The target is a bacterial DUF4440 domain-containing protein: MTKMPWRHSIPNTRRRSKTTISPSWIVSWPILADDFALVTGLGKTYTKTDLLNEARSKRTVYEHQEDSAQKVRVWGDTAVVTALLWAKGTEEGKPFDYKLWFSDTYVRTPAGWRYVFGQASTRLPKAP

The starting binder is a nanobody: QVQLQESGGGLVQAGGSLRLTCALSERPTSRYVLGWFRQPPGKEREFVASLNLALDYPHYTDSVKGRFTISRDNAENTLYLQMNSLKTEDTAVYYCAARLVLVGDNPRIYVYWGQGTQVTVSS

Structure prediction before any mutation:
């Protein structure tokens, strides 16, 4: 019947991943590049492994999470998506409310487009 | 926070077709990747198909290529999985999912799941 040798118990929750441990199958789709990097506005680099660990370690509840002013530019096998993020909510009981610009870079391979790099700005100043 | 609800599962003969539907509670931004997973009896949940919203680009696991098609209706906040030429090994609970890689000072991955819909393919 099945060819998979591995058995899984039911995940410990009905997939409430925003506040729980990220199971291994979460990263199988769509595949981040093995050398993926995301650089924050403060210059910290997050790898694929770092993103998985951060999903396990923090509780975040979003009130708003919206992208605006999105643009997609394509040059051959390279695509860049830019947008303005507004994120508002609470992380481990501490409120946040900020906007920042980000860019995401994709590279087309024979297997399809892969997310290879992200860069975020610092948080924008609040309006006067 | 996006909520997901699947429908369209059921019992079908091998060689038949089904279309699964996933209703989203709000319009996702292009930072989301939408997708379908399945959990066959006694096996681990496995990837089936995904749709990158920013690039409008699909990806499929090899065993379903040419038989399954992922698509969406942006006006109705709906994701579809058209399943043709079904085989008994396609029997599983199918889950709709949405993945978000947050940017910001503390980037992270979120995945949101539906409750699942049973697909049973009989010989």
């Amino acid at each position: 019947m099945t060819k998979m040798p591995w058995r899984h118990s039911i995940p410990n929750t009905r997939r409430r991943s925003k506040t729980t441990i990220s199971p291994s199958w979460i990263v199988s789709w769509p595949i981040l590049a093995d050398d993926f990097a995301l650089v924050t506005g403060l210059g910290k680099t997050y790898t694929k492994t770092d993103l998985l660990n951060e999903a396990r370690s923090k509780r975040t509840v979003y009130e708003h999470q919206e992208d605006s002013a999105q643009k997609v530019r394509v040059w051959g096998d390279t695509a860049v998506v830019t947008a303005l993020l507004w994120a508002k909510g609470t992380e481990e009981g501490k409120p946040f409310d900020y906007k920042l610009w980000f860019s995401d870079t994709y590279v087309r391979t024979p297997a399809g487009w892969r997310y290879v790099f992200g860069q975020a700005s610092t948080r924008l100043p609040k309006a006067p | 926070q996006v909520q997901l609800q699947e429908s369209g599962g059921g019992l079908v003969q091998a060689g038949g077709s089904l279309r699964l539907t996933c209703a989203l509670s709000e319009r996702p931004t292009s930072r989301y990747v939408l997708g379908w997973f399945r959990q066959p009896p006694g096996k681990e949940r496995e990837f089936v198909a995904s749709l990158n919203l920013a690039l409008d680009y699909p990806h499929y696991t090899d065993s379903v290529k040419g038989r399954f098609t992922i698509s969406r209706d942006n006006a109705e906040n709906t994701l579809y999985l058209q399943m043709n030429s079904l085989k008994t090994e396609d029997t599983a609970v199918y889950y709709c999912a949405a993945r978000l890689v947050l940017v910001g000072d503390n980037p992270r991955i979120y995945v949101y799941w539906g409750q699942g819909t049973q697909v049973t393919v009989s010989s």

Residues are numbered sequentially along each chain, without an antibody numbering scheme. All structures and effects of sequence changes described here are inferred by computation, not measured.

In the starting model, the binder's CDR1 lies against target Glu66, Asp67, Gln70 and Asp104, while CDR2 meets target Val81, Tyr106 and Trp113. The long CDR3 reaches strand residues, including target Leu38, Tyr46, Tyr62 and Phe102. Target Trp29 rests against both loop and framework side chains. Each trial is compared with the baseline, the best design up to that point.

Trial 1 puts arginine in place of Tyr57 in CDR2 and isoleucine in place of Tyr112 in CDR3. With these installed, the nanobody is predicted to be an equivalent binder. Arg57 keeps the tyrosine's contact with target Trp113 but loses Gly112, and binder position 112 has no steady contact either way. The pose shifts, trading some hydrogen bonds for others, and the baseline stands.

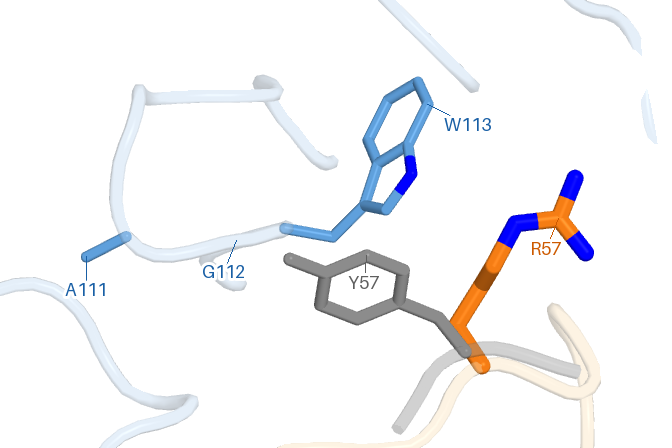
Arginine in place of Tyr57 near target Ala111, Gly112 and Trp113, with the old side chain gray, the new one orange and target residues blue. The close-ups each come from a single predicted structure, whose polar contacts are dashed; some don't hold up in repeat predictions, and the text doesn't count them.

Trial 2 tries asparagine in place of Arg99 and leucine in place of Pro107, both in CDR3. The computed bottom line is that binding is unaffected. Asn99 still lies against target Trp29 but gives up the packing and hydrogen bond with Pro30. Leu107 keeps target Leu38 and Tyr46, exchanges Thr40 for Leu51, and forms a backbone hydrogen bond to Tyr46. Gains and losses may cancel in the shifted pose, and neither mutation is kept.

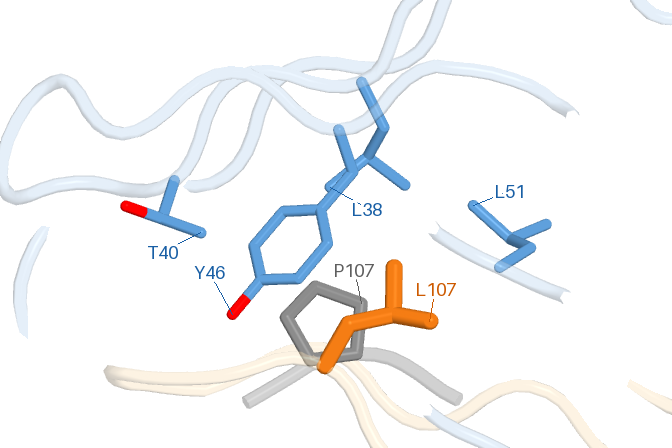
Leucine in place of Pro107, with target Leu38, Thr40, Tyr46 and Leu51.

Trial 3 places aspartate in place of Tyr57. This variant will presumably bind on par with the baseline. Like arginine, aspartate touches target Trp113 and loses Gly112, while binder His59 gains a hydrogen bond to the backbone of target Ala111. The position seems to accept either charge. Tyrosine stays.

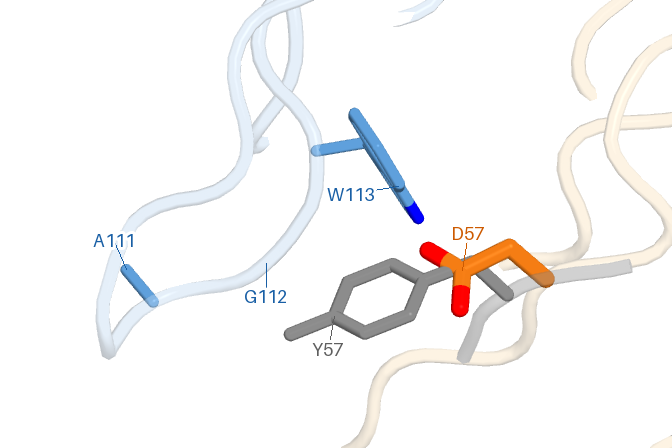
Aspartate in place of Tyr57, with target Ala111, Gly112 and Trp113.

Trial 4 uses isoleucine in place of Leu34 in CDR1. The modelled hold on the target is unchanged. Leucine only grazes target Trp29 and isoleucine has no steady contact, so little is at stake, and the baseline remains.

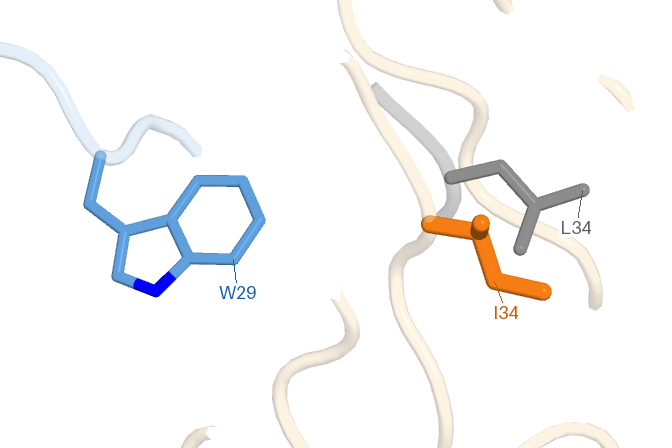
Isoleucine in place of Leu34, with target Trp29.

Trial 5 introduces isoleucine in place of Val103 in CDR3. The predicted binding outlook is positive. Ile103 retains valine's contacts with target Leu38 and Phe102 and also reaches Ala120. Its extra carbon probably fills this hydrophobic patch more completely. Elsewhere, binder Glu44 gains a hydrogen bond to target Ser24. This design becomes the baseline.

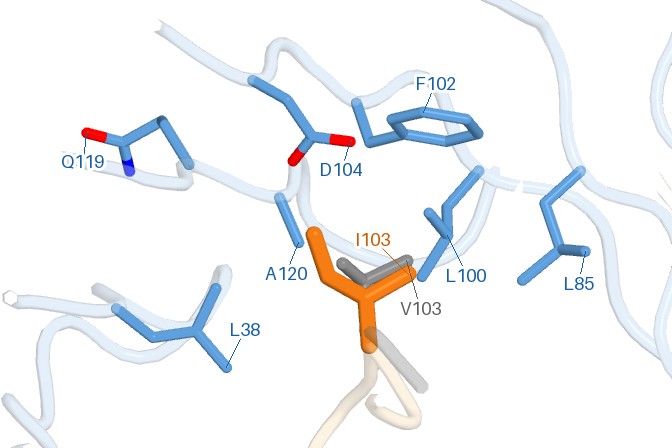
Isoleucine in place of Val103, with target residues including Leu38, Phe102 and Ala120.

Trial 6 combines leucine in place of Asn52 in CDR2 with asparagine in place of Tyr110 in CDR3. If these were made, binding would be expected to improve. Binder Leu52 replaces a hydrogen bond to target Tyr106 with packing against that ring and Ile31, and binder Leu55 gains target Ala79. Tyr110 by now only brushes target Lys58 and Thr60, and Asn110 only brushes Thr60. Closer nonpolar packing around CDR2 is a plausible cause, though neither mutation is tested alone. Both are carried forward.

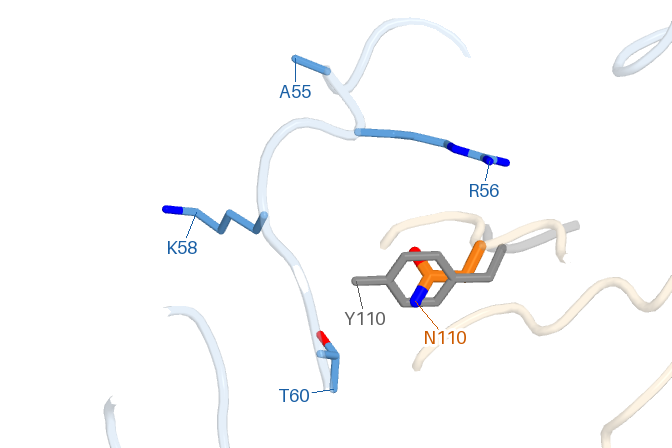
Asparagine in place of Tyr110, with target Ala55, Arg56, Lys58 and Thr60.

Trial 7 brings lysine in place of Arg31 in CDR1, phenylalanine in place of Leu52 in CDR2, and histidine in place of Asp105 in CDR3. With these installed, the model predicts an inferior binder. Lys31 preserves the contacts with target Phe102, Asp104 and Tyr115. Phe52 adds target Trp113, although binder Leu55 loses Ala79. His105 gives up the salt bridge to target Arg123 for contacts with Glu91 and Phe96. The lost charge pair is a reasonable suspect, but the bulkier ring could also contribute. The baseline stands.

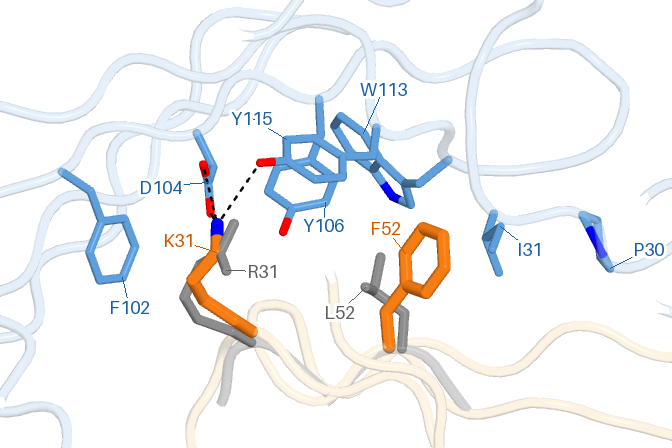
Lysine in place of Arg31 and phenylalanine in place of Leu52, with target residues including Ile31, Asp104, Tyr106 and Trp113.

Trial 8 tests lysine in place of Arg108 in CDR3. The predicted bottom line is no real change in binding. Arginine's salt bridge to target Glu91 and hydrogen bond to Thr60 disappear, and lysine rests against Ser57 and Thr60. Binder Asn106 picks up a hydrogen bond to target Glu91, which may compensate. The mutation is set aside.

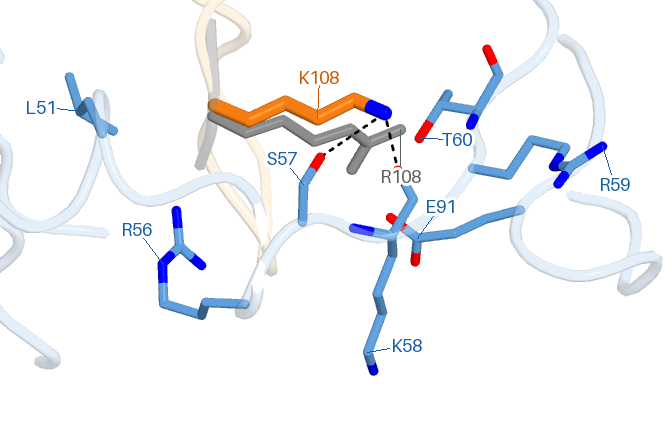
Lysine in place of Arg108, with target residues including Ser57, Lys58, Thr60 and Glu91.

Trial 9 pairs tyrosine in place of Ser30 in CDR1 with serine in place of Asn110. The variant will presumably match the baseline in binding. Tyr30 lies against target Gln70 without serine's hydrogen bonds to Asp67 and Gln70, but binder Thr29 now bonds to Asp67, perhaps making up the difference. Ser110 loses only a faint touch on target Thr60. Neither is kept.

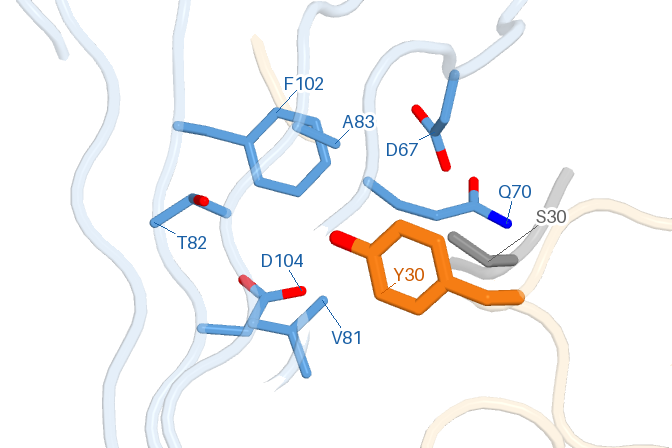
Tyrosine in place of Ser30, with target residues including Asp67 and Gln70.

Trial 10 puts leucine in place of Val111 in CDR3. The computed hold on the target stays about the same. The longer side chain reaches target Ile26, where this baseline's valine has no steady contact. An added hydrophobic contact evidently need not help, and valine stays.

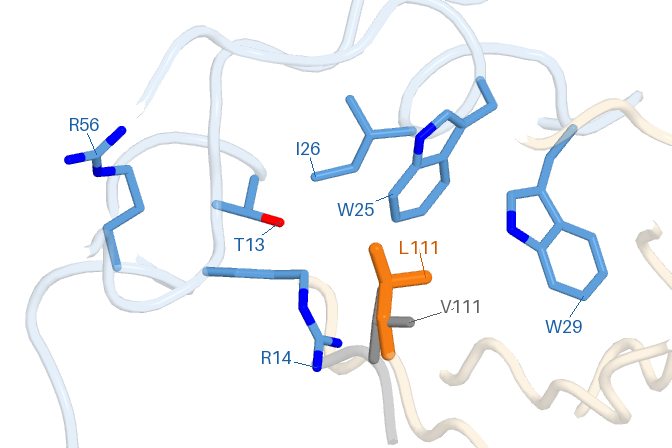
Leucine in place of Val111, with target residues including Trp25, Ile26 and Trp29.

Trial 11 tries arginine in place of Thr29 and asparagine in place of Tyr32, both in CDR1. The predicted binding outlook is negative. Arg29 bonds to the backbone of target Gln65 but leaves Asp67, and the shorter Asn32 loses tyrosine's packing and hydrogen bond with Gln65. Binder Arg31 also switches its salt bridge from target Asp104 to Asp67 and loses its bond to Tyr115. The pair seems to disturb the loop's polar network, and the baseline remains.

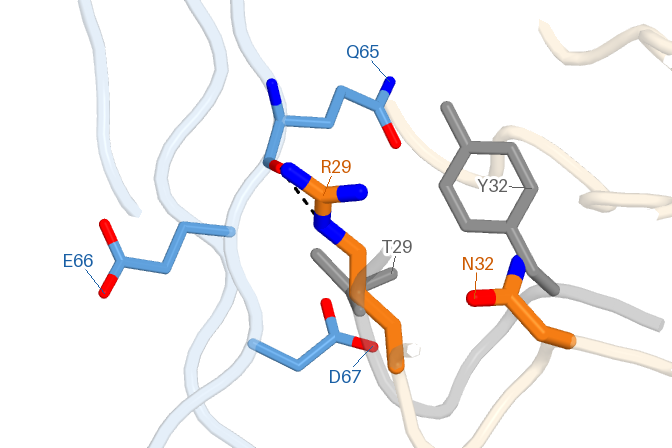
Arginine in place of Thr29 and asparagine in place of Tyr32, with target Gln65, Glu66 and Asp67.

Trial 12 combines lysine in place of Leu34, threonine in place of Val111 and aspartate in place of Tyr112. If these were made, predicted binding would be compromised. None of these positions does more than graze the target before or after, so their own contacts do not explain it. The pose shifts, and binder Thr29 and Tyr32 lose contacts with target Gln65. Leu34 typically points into the nanobody's core, where a charge could unsettle the loops. All are discarded.

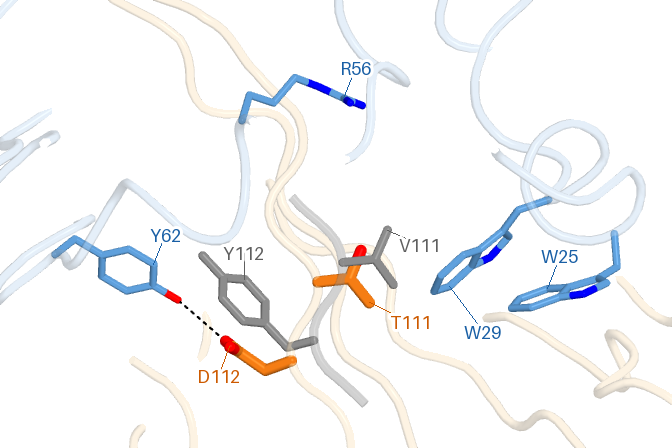
Threonine in place of Val111 and aspartate in place of Tyr112, with target Trp25, Trp29, Arg56 and Tyr62.

Trial 13 uses arginine in place of Ser30 and phenylalanine in place of Tyr57. With these installed, an equivalent binder is expected. Arg30 leans on target Gln70 and drops serine's hydrogen bonds, again suggesting that they are dispensable. Phe57 still covers target Gly112 and Trp113 without the hydroxyl. The baseline stands.

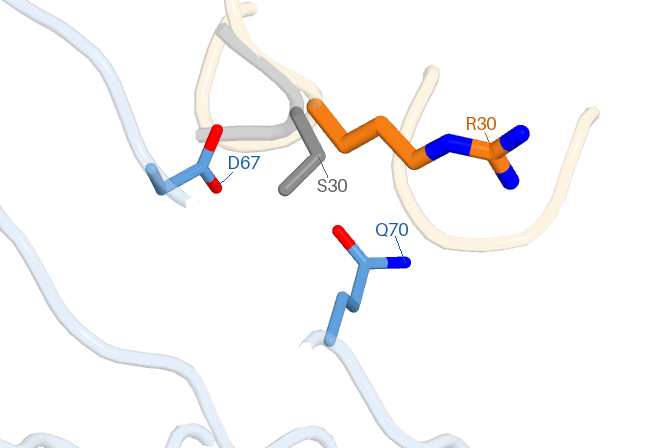
Arginine in place of Ser30, with target Asp67 and Gln70.

Trial 14 introduces alanine in place of Leu100 and aspartate in place of Pro107, both in CDR3. The computed bottom line is poorer binding. Ala100 loses light contacts with target Tyr62 and Gln65. Asp107 leaves the patch formed by target Leu38, Thr40 and Tyr46, and the pose shifts. A carboxylate probably suits that largely nonpolar surface badly, since leucine was tolerated there, though the alanine may share the blame. Neither is kept.

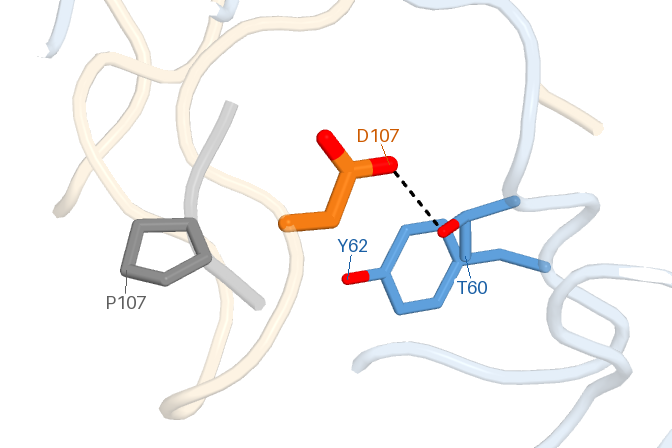
Aspartate in place of Pro107, with target Thr60 and Tyr62 and the old binder laid onto the new pose.

Trial 15 pairs glutamate in place of Leu52 with leucine in place of Ile103. This variant will presumably bind about as well as the baseline. Glu52 keeps the packing on target Ile31 and Tyr106 and adds a hydrogen bond to Tyr106, so reach may matter more here than a purely nonpolar side chain. Leu103 keeps target Leu38 and Phe102, trades Ala120 for Leu85, and forms a backbone hydrogen bond to Tyr98. The baseline is retained.

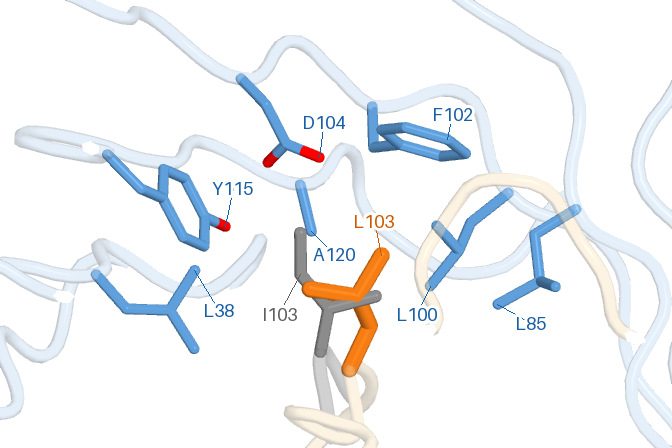
Leucine in place of Ile103, with target residues including Leu38, Leu85, Phe102 and Ala120.

Trial 16 brings phenylalanine in place of Leu100, serine in place of Leu102 and lysine in place of Arg108, all in CDR3. The modelled hold on the target tightens. Binder Phe100 settles against target Tyr62 and Gln65, which leucine only skimmed. Ser102 largely withdraws from Tyr62, perhaps making room for the ring, and Lys108 keeps only light contacts. Since lysine alone was neutral in trial 8, the gain probably involves position 100, position 102 or the combination. All three enter the baseline.

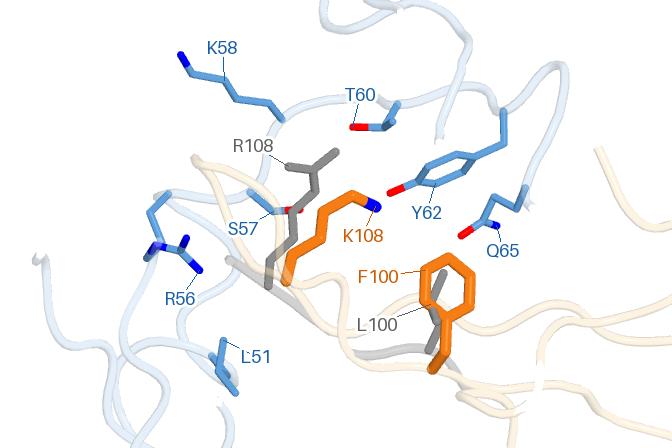
Lysine in place of Arg108 and phenylalanine in place of Leu100, with target residues including Lys58, Thr60, Tyr62 and Gln65.

Trial 17 tests isoleucine in place of Pro107. The predicted binding outlook is neutral. Ile107 covers the same target Leu38, Thr40 and Tyr46, although a backbone hydrogen bond to Arg56 is lost. The patch seems to accept several nonpolar shapes, and proline stays.

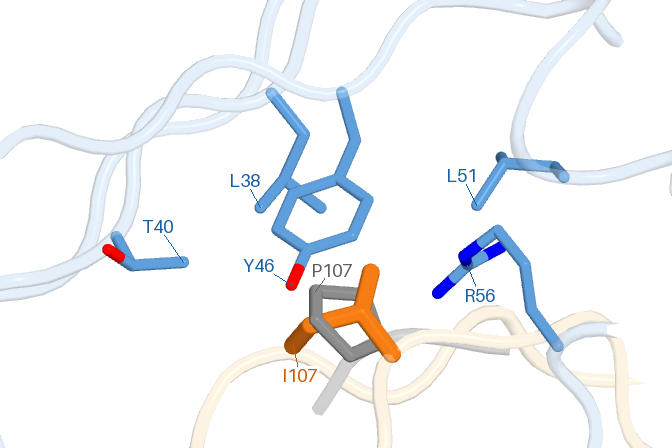
Isoleucine in place of Pro107, with target Leu38, Thr40, Tyr46, Leu51 and Arg56.

The best design overall comes from trial 16 and carries Leu52, Phe100, Ser102, Ile103, Lys108 and Asn110. It is predicted to bind far better than the start, with a confidently modelled interface.

Its sequence is: QVQLQESGGGLVQAGGSLRLTCALSERPTSRYVLGWFRQPPGKEREFVASLLLALDYPHYTDSVKGRFTISRDNAENTLYLQMNSLKTEDTAVYYCAARFVSIGDNPKINVYWGQGTQVTVSS

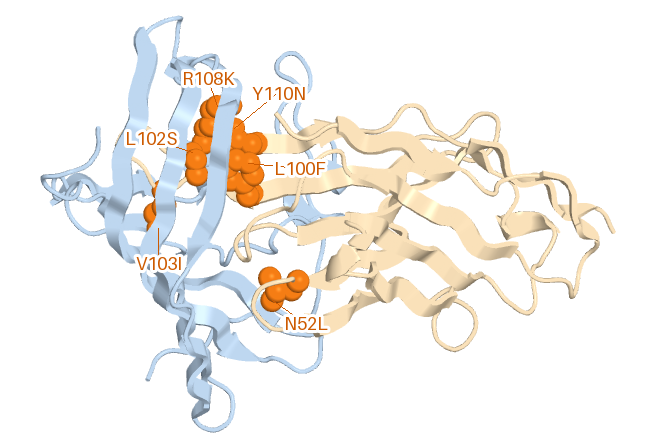
The final complex, with the target pale blue, the binder pale orange and the side chains that differ from the start as orange spheres.

Against this target, the predictions favor a CDR3 that fits nonpolar side chains onto the strands. Binder position 103 suits isoleucine, or apparently leucine, against target Leu38 and Phe102. Position 107 suits proline or an aliphatic residue against target Leu38 and Tyr46. Phenylalanine at 100, accompanied by serine at 102, is favored beside target Tyr62. In CDR2, position 52 appears to want enough length to pack on target Ile31 and Tyr106. Binder Val33, Phe37 and Ala97 cover target Trp29 in both the starting and final models, though they are never varied.

The favored designs also keep a positive charge at binder position 31 for target Asp104, Asp105 for target Arg123, and Thr29 and Tyr32 near target Gln65. Binder positions 30 and 57 tolerate varied chemistry but offer no predicted gain. The changes to avoid, each seen only in combination with others, are a charge at 34 or 107, loss of the acid at 105, and a remodelled CDR1 that breaks its links to target Gln65 and Asp104.